User: My target is the DNA mismatch repair protein MutT from Sphingomonadales: MPPLLPRSLHRLALRVAHRLRHVWRRLAKPQLRGVSVILRDPDGRVLFVRHAYGPPDWSLPGGGIARGEAPEAAARREMAEELGLTLGPVSELGTIEETISGAPHTAYLFLAEIDDAPVPDGREIVEVRFAMPDDPPQPVSGLAERRIGYLLKA

My starting minibinder is: SDDEANASLTIEGPGASPDRFSFEIKDGKVTITQKAKKIAKGTRITFNVPRKYVNQVYEKFRRVAKDHPQKEVIIPKDPKSDWYTVTFII

A model of the two together, with the target as the first chain:
Amino acid sequence: MPPLLPRSLHRLALRVAHRLRHVWRRLAKPQLRGVSVILRDPDGRVLFVRHAYGPPDWSLPGGGIARGEAPEAAARREMAEELGLTLGPVSELGTIEETISGAPHTAYLFLAEIDDAPVPDGREIVEVRFAMPDDPPQPVSGLAERRIGYLLKA
Amino acid sequence: SDDEANASLTIEGPGASPDRFSFEIKDGKVTITQKAKKIAKGTRITFNVPRKYVNQVYEKFRRVAKDHPQKEVIIPKDPKSDWYTVTFII
């Protein structure tokens, strides 16, 4: 019987493969782009969402930006798809450069006032909750907390 | 319609009473009336309605109960129903 690879050579092969993937990511430099939307009702509450997937923390509604899609168009599309909301005027609050799951991410942050009730789609969002931005529902995601901080500092 | 007749209101929490609000859907119109002068903090007011009435409930309850600011408004999705619950927490 031919011997199996020594454990040290197997570990080295895994490290090389991991480094090659890391180098590929840096060379390809895929820009992960997303939108995050602060929806504020007439009473000053902000909408938080609970997703069907990932951590159960309360977060902001949003999603990825499709290739060739403008960030504002992505925000409007995501709010219509996930919450049944057609937004009126939308303000861009800025961008946040972050690392998400080990990759660079540009978050385009928007603010919109809404009068209509959000209606969760049940596929991506299973529950919505309005709360004051300085007293978010718990547990709140660290990303949402930092993004709400943009609004509170303005 | 039968959907309008089956829509419901539930009130829970400290000092809860079924007479705190009245609720009716007739001819496609939601009517909500506050019956009590004071509503205790921590009271939960839950409406169970078809999707098409969710926005009216949300809009009208906020106006009717404006003297009792609602800390939170919660809308879960039941994947097995076209009906929604809308819960206001005072």

How does it sit?

Model: Binder strand 5 pairs with a target strand: V73, I75 and K77 form backbone hydrogen bonds with target F130, V128 and V126. Helix 2 rests R51, N55 and Y58 against the target's D116–V119 loop, while its R62 forms a salt bridge with target D43. These structures, and every gain, loss or tie, are computed rather than measured.

User: What does V73E/Y84M do in the first round?

Model: It ranks far worse, so the start stays. Binder V73 covered target F130, and Y84 lay against target V119 and P120. The variant cannot be placed reliably. A charge beside F130 may be costly, but neither mutation is tested alone.

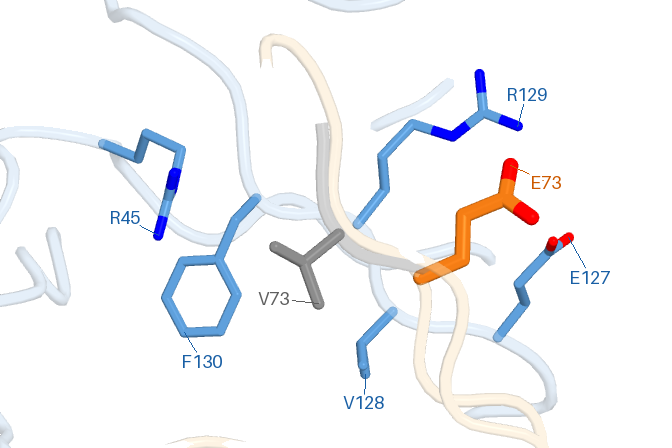
V73E near target R45 and E127–F130, with the old side chain gray, the new one orange and target residues blue. These views use one predicted model apiece and draw its polar contacts as dashes; the text counts only contacts that most of the models share.

User: And Q70E?

Model: Predicted affinity decreases. Binder Q70 hydrogen-bonded through its backbone to target R45. Glutamate could do likewise, and without a dependable pose the cause is unclear.

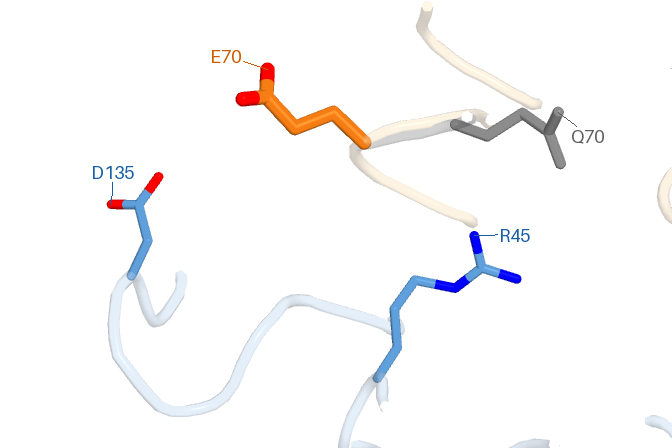
Q70E beside target R45 and D135.

User: What about E59K?

Model: Predicted affinity increases greatly, making this the best design so far. Glutamate had no lasting contact, whereas lysine forms salt bridges with target D115 and D116. Reversing the charge probably turns repulsion from this acidic loop into attraction.

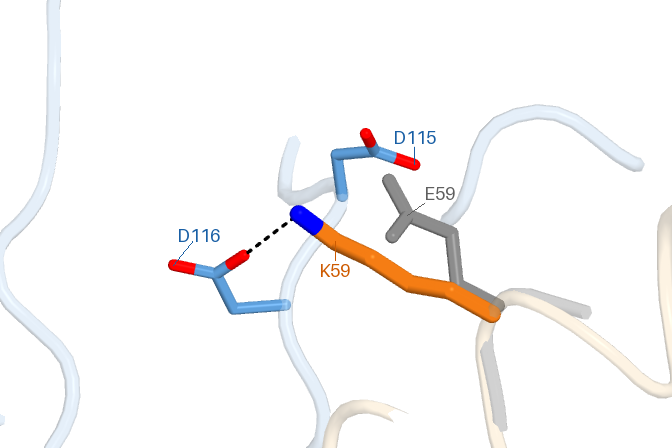
E59K beside target D115 and D116.

User: With K59 kept, how does Q70F fare?

Model: It ranks lower. Phenylalanine keeps the backbone bond to target R45 and leans against that residue, but binder Y58 loses its hydrogen bond to target D41. The added packing apparently brings no net benefit.

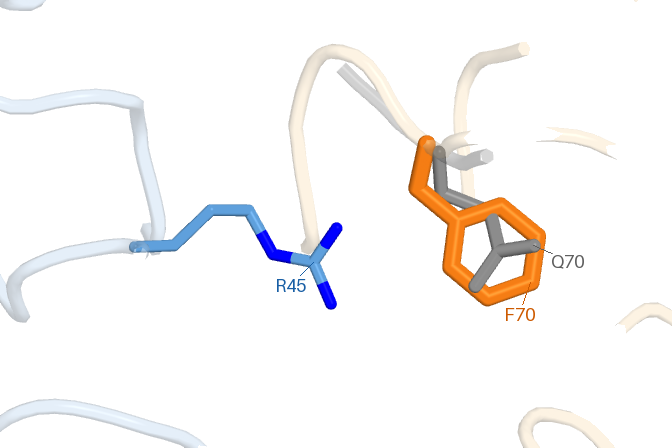
Q70F beside target R45.

User: What about R51M/V73I?

Model: The pair is predicted to stabilize the complex, and both carry forward. Methionine touches target V119 as arginine did, offering that nonpolar residue an uncharged partner. Isoleucine keeps valine's contacts with target F130 and also reaches target R45. Either mutation could supply the gain.

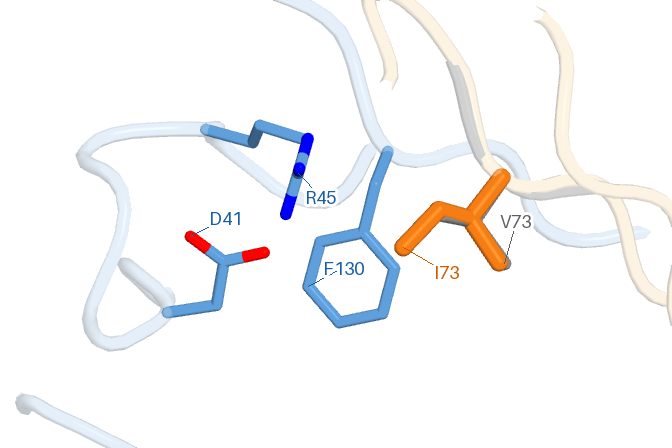
V73I among target D41, R45 and F130.

User: And N55H/K59R?

Model: This ranks far lower. Histidine retains asparagine's hydrogen bonds but stops packing against target A117. Arginine shifts the salt bridge from target D116 to D115 and loses lysine's packing on both. The loop seems to need fit as well as charge.

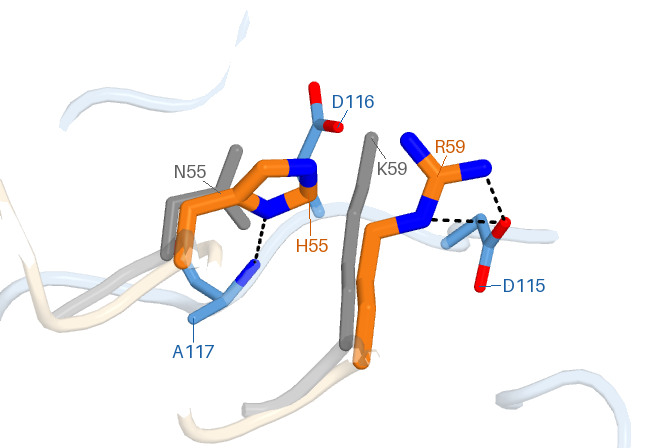
N55H/K59R along target D115, D116 and A117.

User: What does K59M do?

Model: It is predicted to destabilize the complex. Methionine only grazes target D115 and D116 and cannot form lysine's salt bridge, suggesting that a long side chain is not enough without the charge.

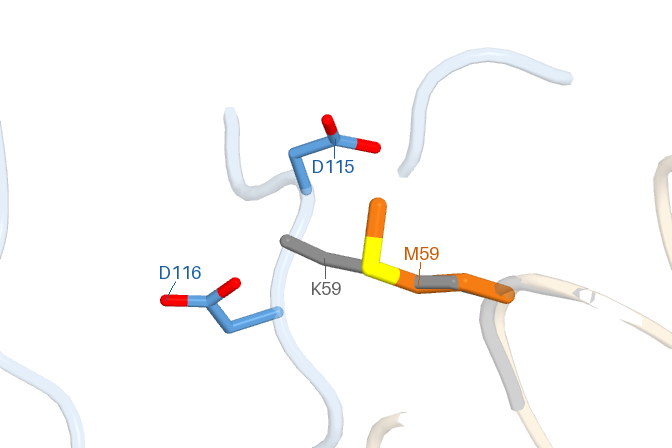
K59M beside target D115 and D116.

User: How about V54F/Y58V?

Model: Predicted affinity decreases sharply. Binder F54 gains packing on target A117, but V58 reaches only A117, where tyrosine spanned target D116, A117 and F130. Binder M51 also loses target V119. Removing the bridging ring may be the main cost, though this round doesn't isolate it.

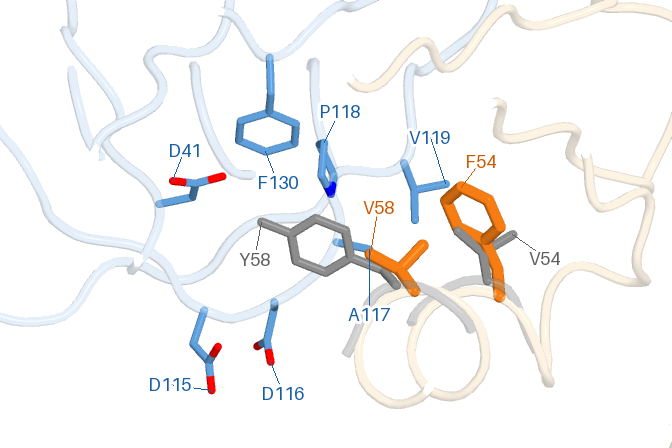
V54F/Y58V among target D41, D115–V119 and F130.

User: And I75V?

Model: It ranks much worse. Isoleucine nestled against target P118 and V128, pairing with the V128 backbone. Valine loses those contacts and touches target E127 instead, while binder K59 loses its packing. That one extra carbon seems to help seat the strand.

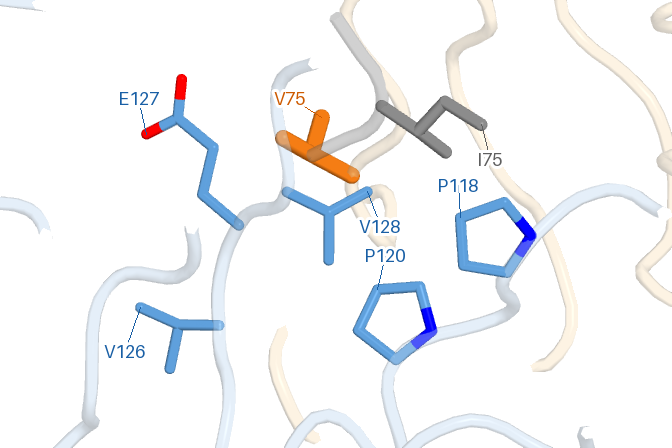
I75V near target P118, P120 and V126–V128.

User: What happens with N55H/E72I?

Model: The pair is predicted to destabilize the complex strongly. Histidine loses the hydrogen bond to target D116, and isoleucine the salt bridge to target R129. The pose shifts, with binder I72 taking over I73's backbone pairing to target F130. This slipped strand may explain the result, although H55 could contribute.

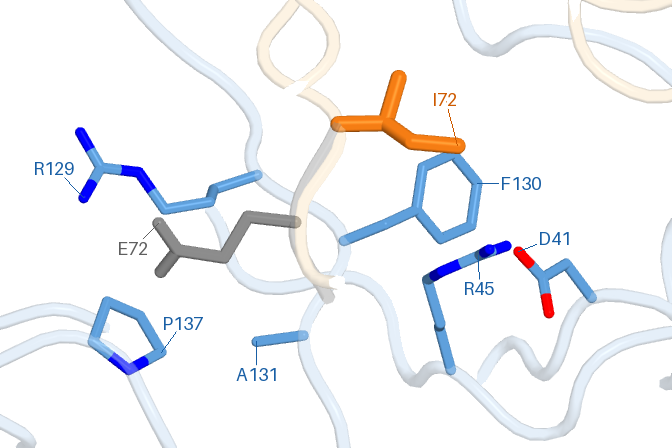
E72I near target R45, R129, F130 and A131.

User: And A16G/K66P?

Model: The ranking is essentially unchanged, and neither is kept. Both are binder loop positions without steady target contact, before or after.

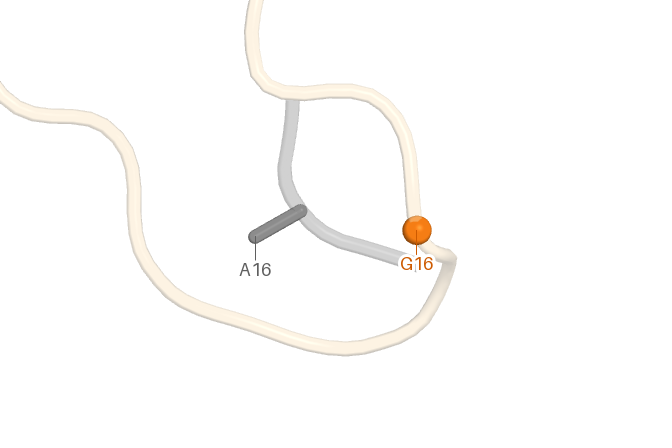
A16G, with no target residue close enough to draw.

User: What about Q70F/I73L?

Model: This ranks worse. Phenylalanine again rests on target R45, while leucine keeps target F130 but loses R45. Q70F already ranked lower alone, so leucine's share is uncertain.

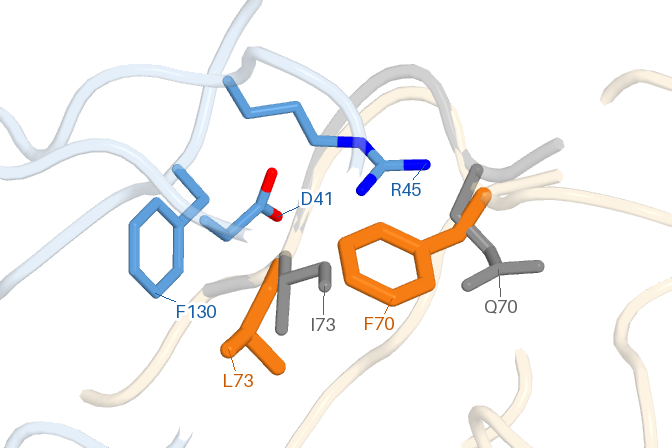
Q70F/I73L among target D41, R45 and F130.

User: How does E72K fare?

Model: Predicted affinity decreases. Glutamate's salt bridge with target R129 disappears, and lysine merely brushes target F130 and D135. A positive charge beside that arginine is probably unfavorable.

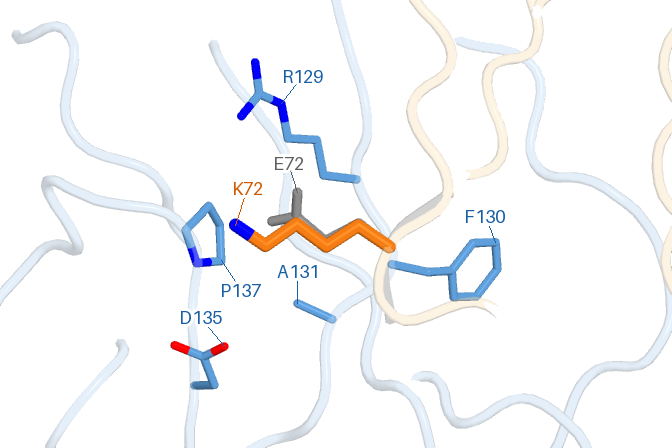
E72K near target R129, F130 and D135.

User: And E72Y/P76K?

Model: It ranks higher and becomes the best design so far. Tyrosine gives up the salt bridge but lies across target R129 and A131 and hydrogen-bonds to target D135. Lysine touches target E127, as proline did. Binder K59 and K71 also regain salt bridges with target D115 and D135, respectively. The credit cannot be divided between the mutations.

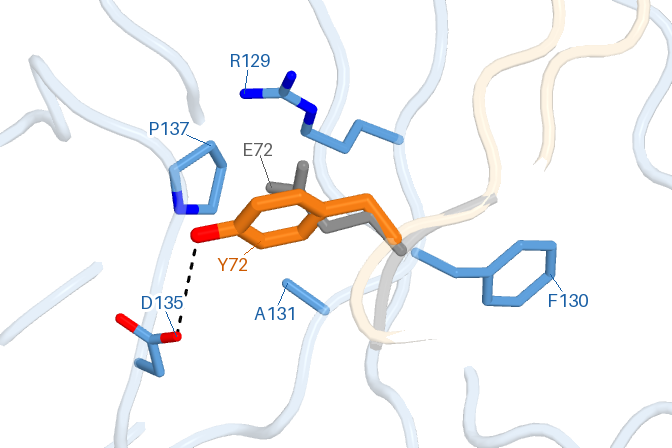
E72Y near target R129, A131 and D135.

User: From there, what does Y72D do?

Model: Predicted affinity stays about level, so Y72 remains. Aspartate loses target A131 and D135 but restores a salt bridge with target R129, apparently an even trade.

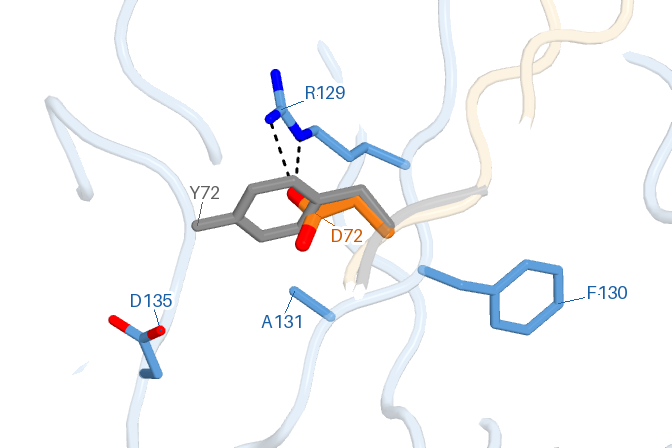
Y72D near target R129, A131 and D135.

User: And I89Q?

Model: It ranks about the same and is not adopted. Neither side chain at this strand 6 position makes lasting contact with the target.

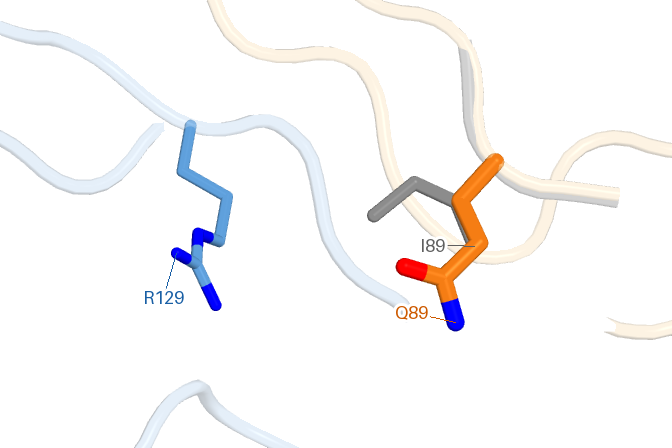
I89Q with target R129.

User: What about K59Y/I75L?

Model: Together they are predicted to destabilize the complex. Tyrosine replaces the salt bridges to target D115 and D116 with hydrogen bonds, and binder N55 loses its packing on that loop. Leucine preserves the strand pairing but no longer reaches target P120. Either could be responsible.

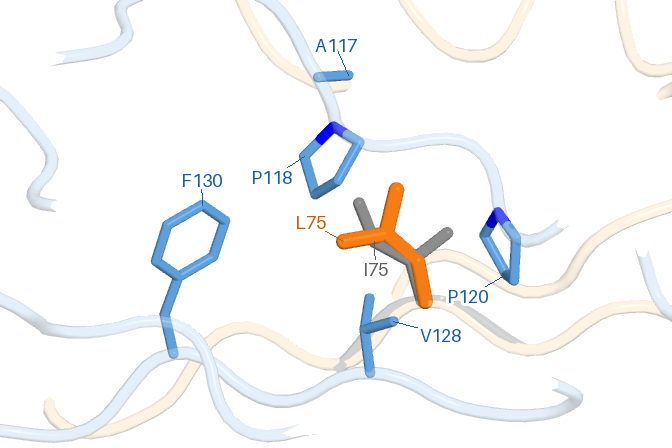
I75L among target P118, P120 and V128.

User: And V54Y/I74Y?

Model: This ranks lower. Binder Y54 covers target A117–V119, which valine scarcely reached, and hydrogen-bonds to the target P118 backbone. However, binder Y74 loses target E127, and binder R62 its salt bridge with target D43. The larger rings may unsettle neighboring contacts.

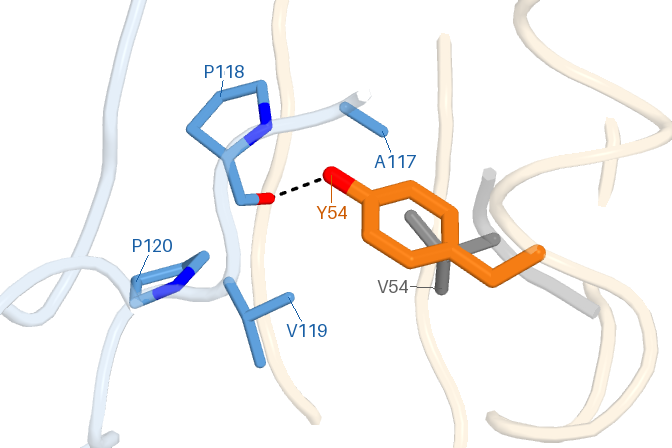
V54Y along target A117–P120.

User: Which design is best overall?

Model: The one carrying R51M/E59K/E72Y/V73I/P76K, which ranks far better than the start and has a confidently predicted interface: SDDEANASLTIEGPGASPDRFSFEIKDGKVTITQKAKKIAKGTRITFNVPMKYVNQVYKKFRRVAKDHPQKYIIIKKDPKSDWYTVTFII

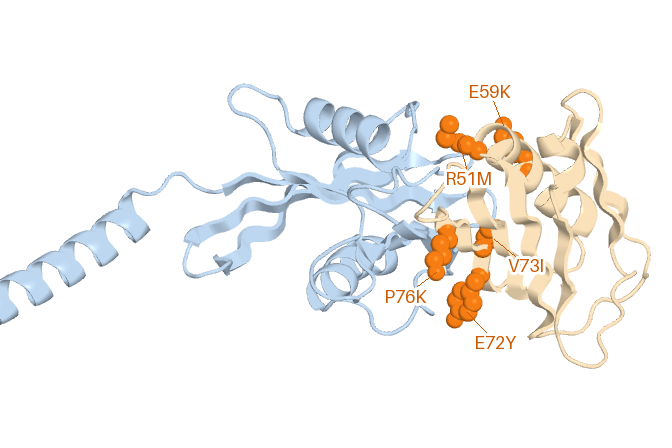
The final complex, with the target pale blue, the binder pale orange and side chains that differ from the start as orange spheres.

User: What does this target want from a binder?

Model: The predictions favor a strand paired with target V126–F130, with isoleucine at binder 75 against target P118, P120 and V128, and a branched nonpolar residue at 73 over target F130. Binder 72 can meet target R129 with either tyrosine or an acidic side chain.

On the helix, they favor lysine at 59 facing target D115 and D116. Paired mutations also suggest keeping binder N55 on that loop and Y58 bridging to target F130. Binder M51 and Y84 cover target V119 in the best design.

They disfavor shortening binder I75, removing the positive charge at 59, putting lysine at 72, or replacing Q70 with glutamate or phenylalanine. Aromatic rings at 54 and histidine at 55 also warrant caution, though they appear only alongside other mutations.